A tyrosine on a β-strand stood out in the binding site on the target, a bacterial HicB family antitoxin from a type II toxin-antitoxin system. The starting nanobody packed against this residue with both its framework and CDR3, and part of CDR3 paired with the same stretch of the target, backbone to backbone. All structures and effects on binding described here came from computational prediction and are plausible estimates, not measurements.

Target sequence: MEIKKSTSLDIYDYEIYVRRRGDNDYASYCPQLNLMINGTEHEQVVQLMRQAIEKHIENLKKQSTQ

Starting nanobody: QVQLVESGGGLVQPGGSLRLSCVASGFTFSSASRDAMGWFRQAPGKEREGLSRIGLDSDGDTSYSDSVKGRFTISRDNAKNTVYLQMNSLKPEDTAVYYCARGDDYTYGALVWDYWGQGTQVTVSS

Co-folded model of the target and the binder:
């Protein structure tokens, strides 16, 4: 089953789930993008996901002008 | 140290009700920020699903996923540092491990759910 990405332009409609799986083993997940990012630090996986969400919204805005 | 402990799960028949509790320690339900508490669930082989959240500010705004809207109610008791999920009209597809989480709003952006409880099992079976 394929989960479609959100088309919302409102960043507050996006969420980031963070899990610590062990020492230096963190993951973030954004359900609205169906995207998981692995990393070694809490702040690292949060910031990488924030960047992915911002890029997604930026791309949606470009599509809306075509 | 932030700790969240869920309780109130169990076996219930379809159409029944359960009330889950989440006792928080290491912080107080009193915030000038836009932090929230939330309820999530995860069935075997499925992704963790957000069900409801409640703001920790004085407004206490709530929201619900479409899958539980009208059947589940989130609430909080600041004096007990506890968040509740009242689950009515339960269905077999509600069977899952239920998690309480704290969401932090550090930067006026996407809410970050970074503190999780260990979960409580809810099984809906005839």
């Amino acid at each position: 089953m394929e989960i479609k990405k959100s088309t919302s332009l409102d960043i507050y409609d996006y969420e980031i789930y963070v899990r610590r799986r062990g020492d230096n083993d963190y993951a973030s997940y954004c359900p609205q993008l169906n995207l998981m990012i692995n990393g070694t630090e809490h702040e690292q996986v949060v910031q990488l996901m924030r960047q992915a969400i911002e890029k997604h919204i930026e791309n949606l805005k470009k599509q809306s002008t075509q | 140290q932030v700790q969240l402990v869920e309780s109130g799960g169990g076996l219930v028949q379809p159409g029944g009700s359960l009330r889950l509790s989440c006792v928080a320690s290491g912080f107080t339900f009193s915030s000038a920020s836009r932090d929230a508490m939330g309820w999530f669930r995860q069935a075997p082989g499925k992704e963790r699903e957000g069900l409801s959240r409640i703001g920790l500010d004085s407004d206490g705004d709530t929201s619900y996923s479409d899958s539980v809207k009208g059947r589940f109610t989130i609430s909080r008791d600041n004096a007990k540092n506890t968040v509740y999920l009242q689950m009515n009209s339960l269905k077999p597809e509600d069977t899952a491990v239920y998690y309480c989480a704290r969401g932090d709003d550090y930067t006026y952006g996407a809410l970050v759910w970074d503190y999780w409880g260990q979960g409580t099992q809810v099984t809906v079976s005839s």

Residues were numbered sequentially along each chain, not by an antibody scheme. Every mutation was made in the nanobody, and each variant was compared with the template, the best design up to that point.

The first variant carried V112->I in CDR3, where the valine rested against target I16 and V46. It underperformed the template by a wide margin in silico. No reliable binding pose was obtained, which suggested that this hydrophobic patch had little room for even one more carbon.

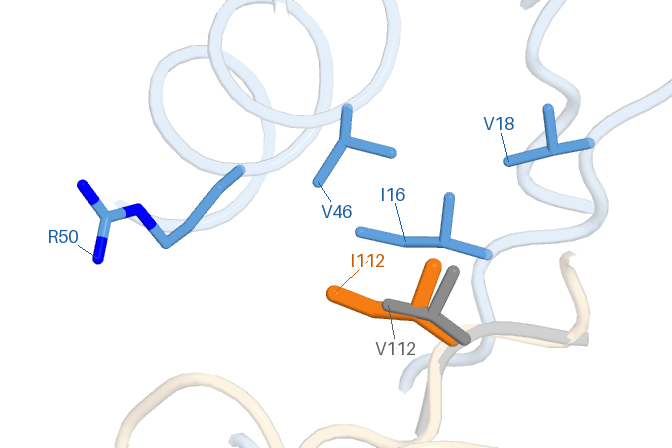
V112->I near target I16, V18, V46 and R50, with the old side chain in gray, the new one in orange and target residues in blue. Each close-up shows one of several predicted models, with close polar atoms joined by dashes; the description keeps to bonds found in a majority of the models.

Y106->W enlarged a CDR3 tyrosine that had no persistent contact with the target. Predicted binding was much weaker, and the nanobody could not be placed with confidence. Direct contacts did not explain the loss, although the larger ring may have altered the loop's conformation.

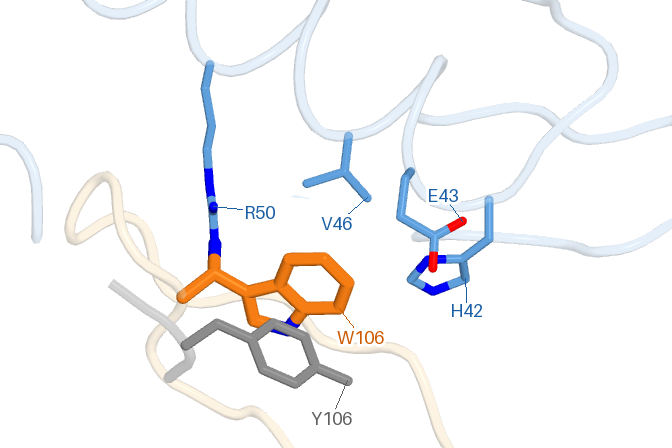
Y106->W with target H42, E43, V46 and R50.

The adjacent threonine, hydrogen-bonded to target R50, was mutated in T107->W. This variant underperformed severely in silico and had no well-defined pose. Loss of the hydroxyl, the bulk of the indole, or both could have been responsible.

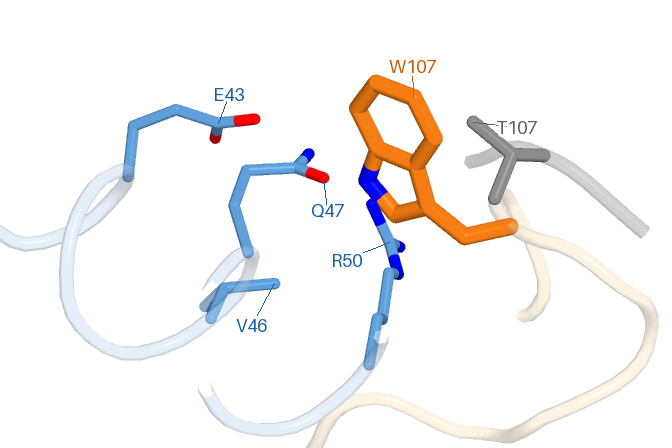
T107->W overlaid on the template's pose, with target E43, V46, Q47 and R50.

G109->F placed an aromatic ring on a CDR3 glycine that only grazed target I11 and Y12. The result was much weaker predicted binding, with no dependable model of the complex. The loop may have needed the small size or backbone freedom of glycine here.

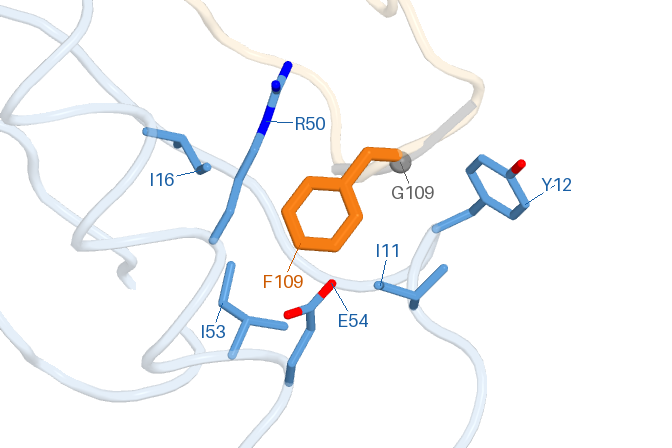
G109->F among target I11, Y12, I16, R50, I53 and E54.

V112->A shortened the side chain that lay against target I16 and V46. Predicted binding was far weaker, and no convincing pose emerged. Together with the isoleucine result, this implied a close fit, which alanine underfilled and isoleucine overfilled.

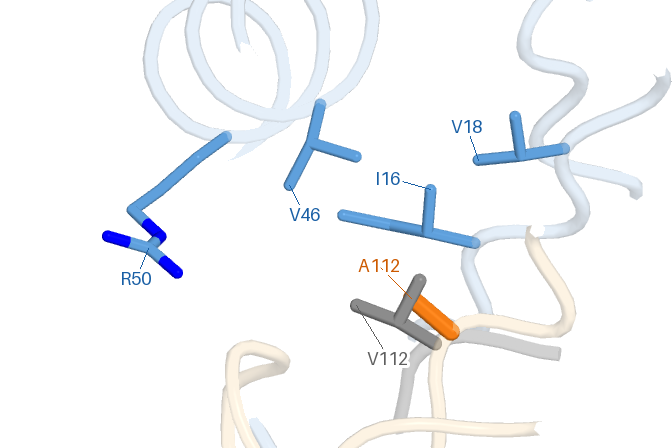
V112->A with target I16, V18, V46 and R50.

G109->A added just a methyl group to the glycine beside target I11 and Y12. The variant underperformed in silico, though by less than the phenylalanine variant. Its pose was also uncertain, consistent with a position where even a small side chain was costly and a large one more so.

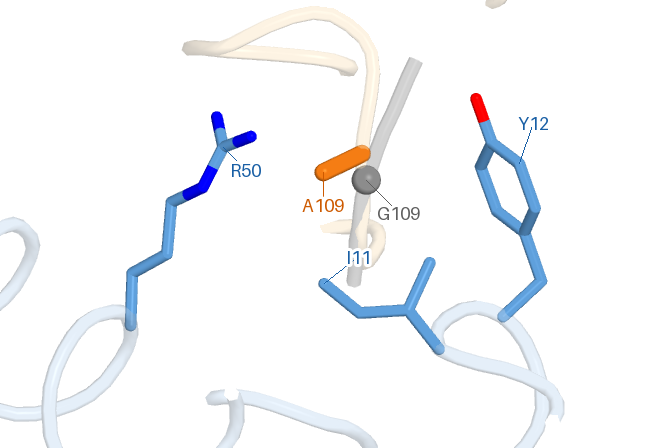
G109->A with target I11, Y12 and R50.

In CDR1, R34->S replaced an arginine that packed against target Y12. Predicted binding was weaker, and the complex was not modelled reliably. Serine was probably too short to cover the tyrosine as the long arginine side chain had.

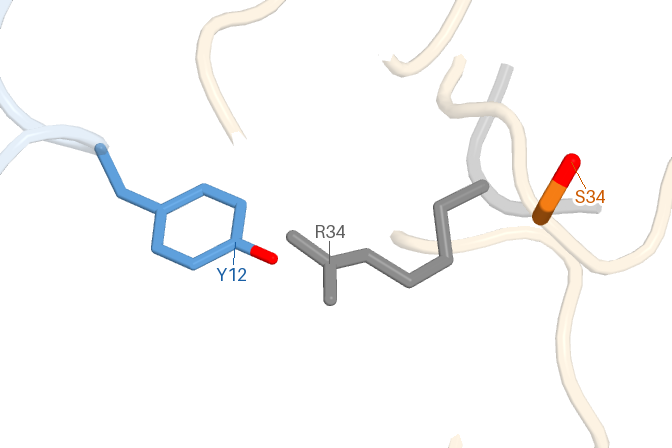
R34->S beside target Y12.

D105->Y/Y106->G changed two CDR3 residues, of which the aspartate brushed target Y12 and the tyrosine had no lasting contact. The pair outperformed the template in silico and was carried forward. Neither new residue touched the target consistently, but nanobody L111 gained a main-chain hydrogen bond with the backbone of target Y14. The benefit therefore seemed indirect, perhaps arising from loop shape, and could not be assigned to either mutation.

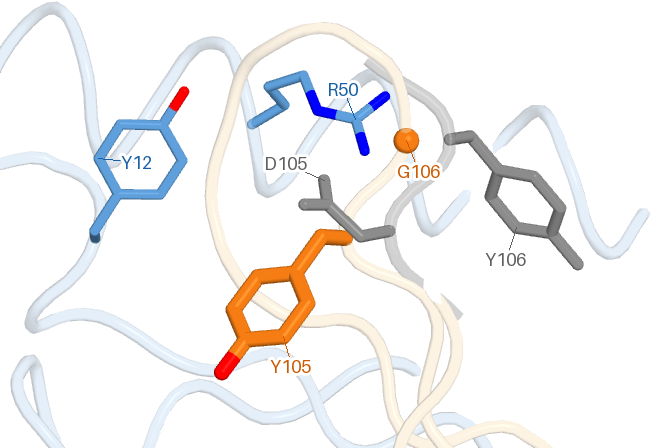
D105->Y/Y106->G with target Y12 and R50.

R53->G removed a CDR2 side chain that had formed a salt bridge with target E15 in the starting design but only skimmed it in this template. Predicted binding became far weaker, with no trustworthy pose. So light a contact hardly explained the effect; the arginine may also have supplied favorable charge or supported the neighboring loops.

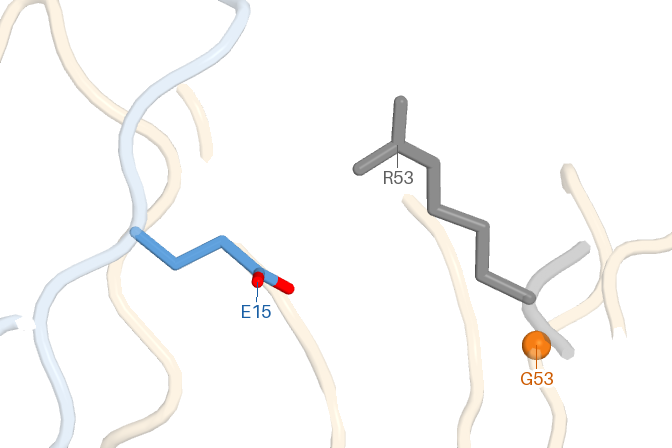
R53->G beside target E15.

Y105->R/T107->L altered two CDR3 residues that lacked stable target contacts in the template. Predicted binding was essentially unchanged, and the template was kept. R105 lightly touched target Y12, and L107 hydrogen-bonded to the same residue through its own backbone. These contacts apparently offered no net advantage.

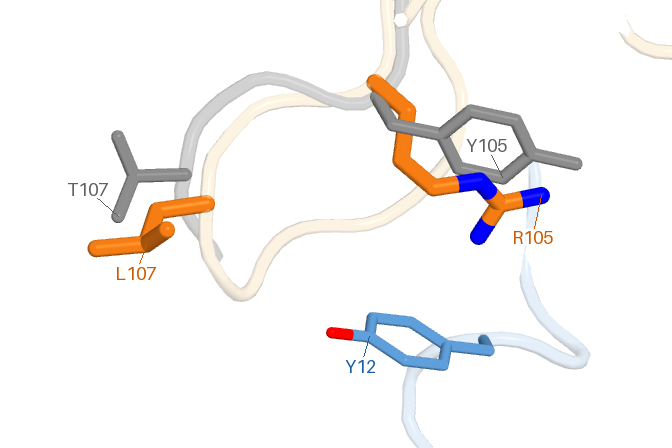
Y105->R/T107->L with target Y12.

A110->Y/W113->H changed the strand-pairing region of CDR3. A110 had packed against target Y14 and I16, while W113 had hydrogen-bonded to target E15, lain against E15 and Y17, and paired with the backbone of I16 and V18. The variant underperformed heavily in silico and gave no reliable pose. Crowding by tyrosine or reduced packing by the smaller histidine could have disturbed the pairing, but the two effects were not separated.

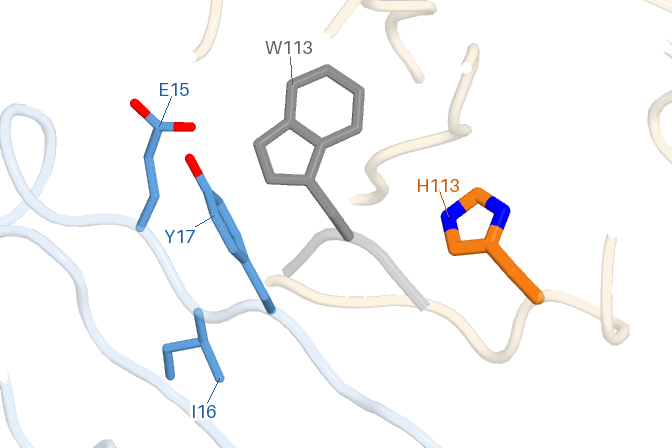
W113->H overlaid on the template's pose, with target E15, I16 and Y17.

In G109->Y/A110->K, large residues replaced the glycine near target I11 and Y12 and the alanine against target Y14 and I16. Predicted binding was much weaker, and the nanobody's position was unresolved. Given the earlier mutations of G109, the tyrosine alone might have sufficed, although a charged lysine was also a doubtful match for this largely nonpolar surface.

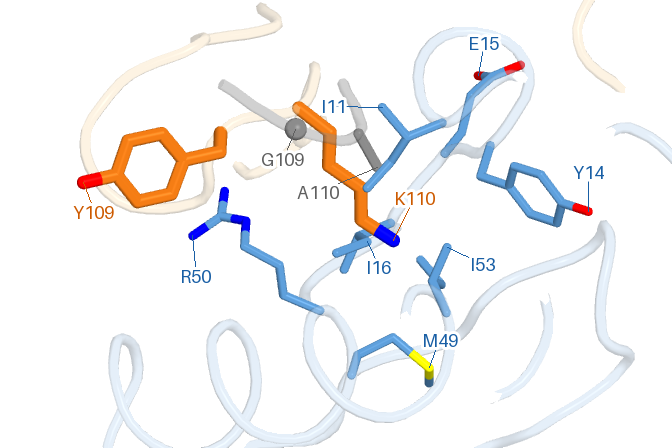
G109->Y/A110->K overlaid on the template's pose, with target I11, Y14, I16, M49, R50 and I53.

A110->V gave the same alanine, packed against target Y14 and I16, a small branched side chain. This variant outperformed the template in silico and took its place. V110 contacted target I11, I16 and R50, probably filling the space among them better than alanine. Elsewhere, nanobody Y105 now packed against target Y12, and nanobody Y108 met target H42 and hydrogen-bonded to E43. The backbone bond from L111 to target Y14 was lost, as was the packing of W113 against target E15.

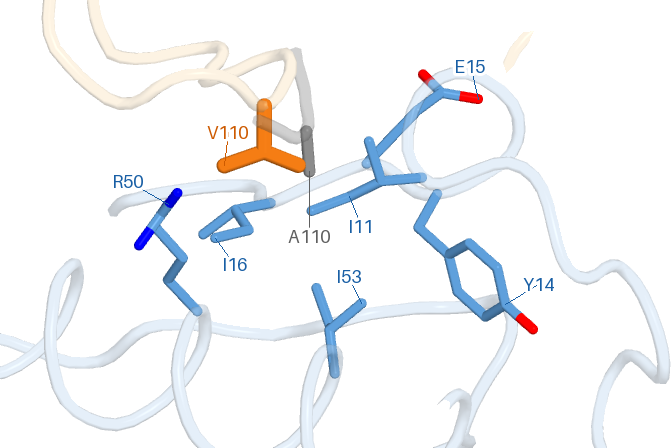
A110->V among target I11, Y14, E15, I16, R50 and I53.

W113->Y exchanged the aromatic residue that contacted target E15 and Y17 and paired with I16 and V18. Predicted binding was stronger, and the variant became the template. Tyrosine preserved the backbone pairing, the contact with Y17 and a hydrogen bond to E15, and it also packed against E15. Target Y12 gained packing and a backbone hydrogen bond from nanobody R34, while its own backbone accepted a hydrogen bond from nanobody R53. Nanobody Y108 and L111 ceased to pack against target E43 and E15, respectively. The narrower ring may have let CDR1 and CDR2 settle closer to Y12.

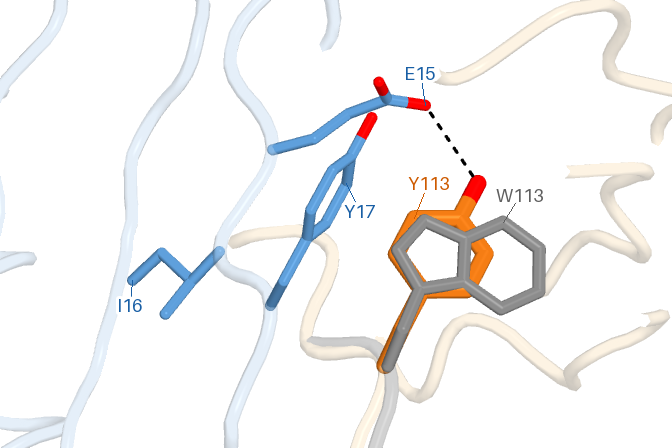
W113->Y with target E15, I16 and Y17.

Y108->R replaced a CDR3 tyrosine that now lay against target V46 and bonded through its backbone to target R50. The variant underperformed greatly in silico. R108 only packed against R50, and target Y12 lost its hydrogen bond with nanobody R34 and its packing with R53 and L111. A positive charge next to R50, combined with loss of the ring at V46, may have shifted the nanobody.

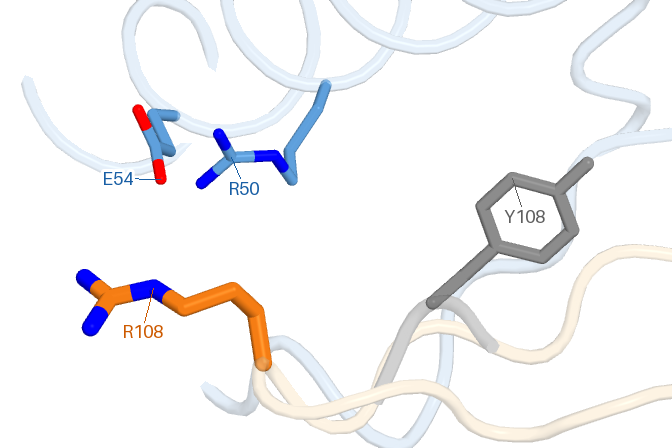
Y108->R with target R50 and E54, the template overlaid on the variant's pose.

A36->I/Y113->L combined a mutation in CDR1, where alanine grazed target Y12, with replacement of the tyrosine against target E15 and Y17. Much weaker predicted binding followed. L113 kept the packing and backbone pairing but could not hydrogen-bond to E15, and I36 made no consistent contact. Nanobody Y108 gained a hydrogen bond to target H42, whereas R34 and R53 lost theirs to target Y12, and R53 also lost its packing there. Backbone pairing alone thus appeared insufficient, though either mutation could have caused the decline.

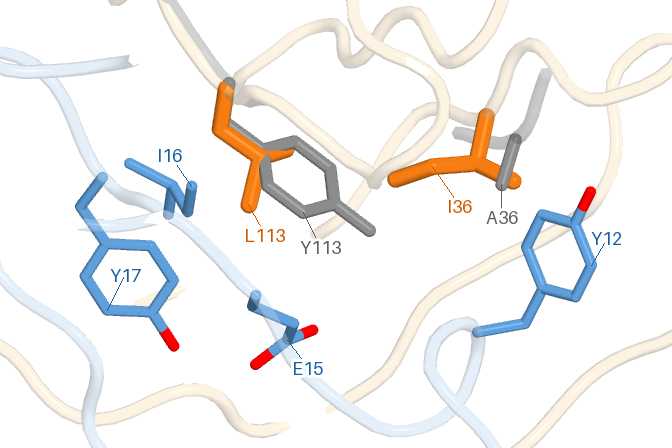
A36->I/Y113->L with target Y12, E15, I16 and Y17.

D114->L replaced a CDR3 aspartate that packed against target V18 and H42 and hydrogen-bonded to the histidine. The variant performed on a par with the template in silico and was not adopted. Leucine retained both packing contacts without the hydrogen bond, so its added nonpolar surface may have compensated.

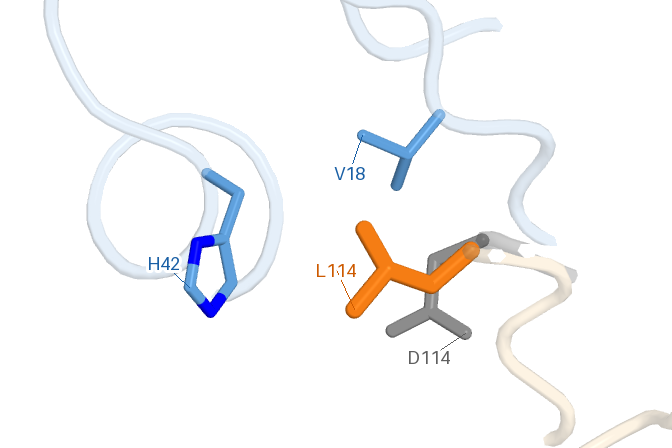
D114->L with target V18 and H42.

D35->V/Y108->W changed a CDR1 aspartate at the edge of target Y12 and the tyrosine that engaged target V46 and R50. Predicted binding was far weaker. V35 had no stable contact, and W108 packed against target I16 and R50, leaving V46. Nanobody R34 lost its hold on target Y12, and framework G50 lost its backbone hydrogen bond to target Y17. The larger ring may have displaced the interface, but a contribution from V35 could not be excluded.

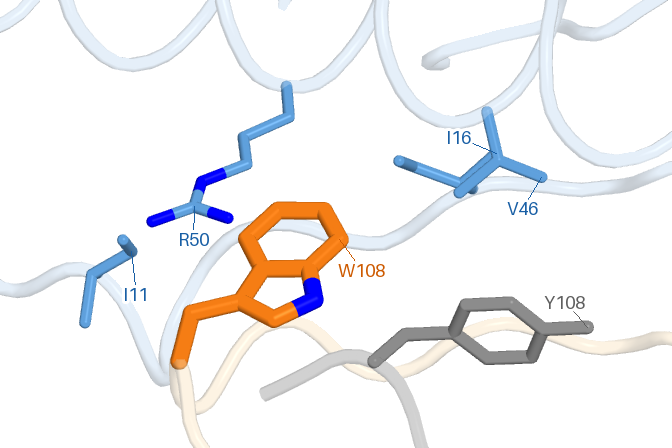
Y108->W with target I11, I16, V46 and R50, the template overlaid on the variant's pose.

G55->L added a side chain at a CDR2 position with no regular target contact. In silico, the variant underperformed by a large margin. Leucine did not engage the target either. Although nanobody Y108 gained packing against target E43, target Y12 lost its packing with R34 and its hydrogen bonds with R34 and R53. The leucine plausibly disturbed the loops that presented these arginines.

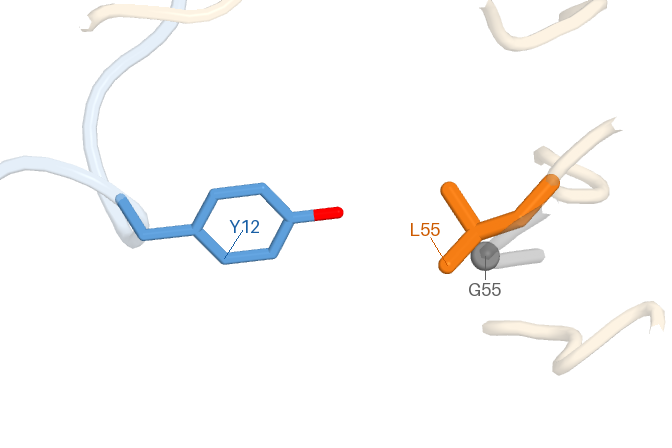
G55->L with target Y12.

The best design overall was the template produced by W113->Y. It carried D105->Y/Y106->G/A110->V/W113->Y, had a confidently modelled interface, and far outperformed the starting nanobody in silico.

Final nanobody: QVQLVESGGGLVQPGGSLRLSCVASGFTFSSASRDAMGWFRQAPGKEREGLSRIGLDSDGDTSYSDSVKGRFTISRDNAKNTVYLQMNSLKPEDTAVYYCARGDYGTYGVLVYDYWGQGTQVTVSS

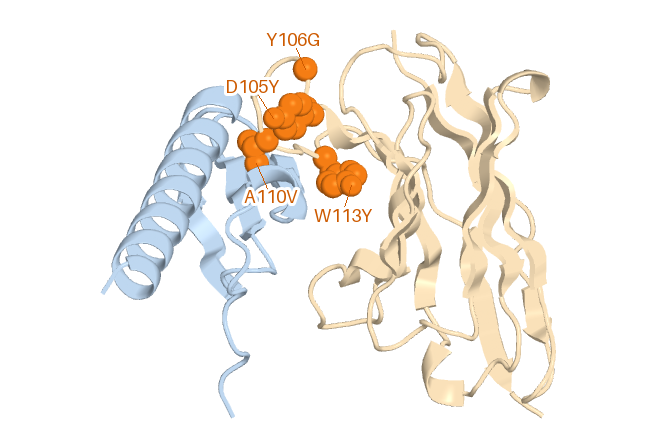
The whole final complex, with the target in pale blue, the nanobody in pale orange and side chains that differ from the start as orange spheres.

Taken together, the predictions favored a binder that paired its backbone with target I16 and V18, here through L111 and Y113, and fitted its side chains closely around that pairing. Valine was preferred at binder position 110, against target I11, I16 and R50, and at 112, against target I16 and V46. Position 113 did best with tyrosine, which could both cover target Y17 and hydrogen-bond to E15. Framework F40, R48 and W116 also packed against Y17, although they were never varied. Around target Y12, the predictions favored arginines at binder positions 34 and 53, and beside target V46 and R50 they favored tyrosine at 108. Binder position 114 accepted aspartate or leucine, and positions 105 and 107 tolerated a joint change to arginine and leucine.

The predictions disfavored resizing V112, shortening either arginine, placing arginine at 108 or tryptophan at 106 or 107, and adding side chains at G55 or G109. Those glycines had little or no contact with the target, yet replacing them weakened predicted binding, probably because they helped hold the contacting residues in place.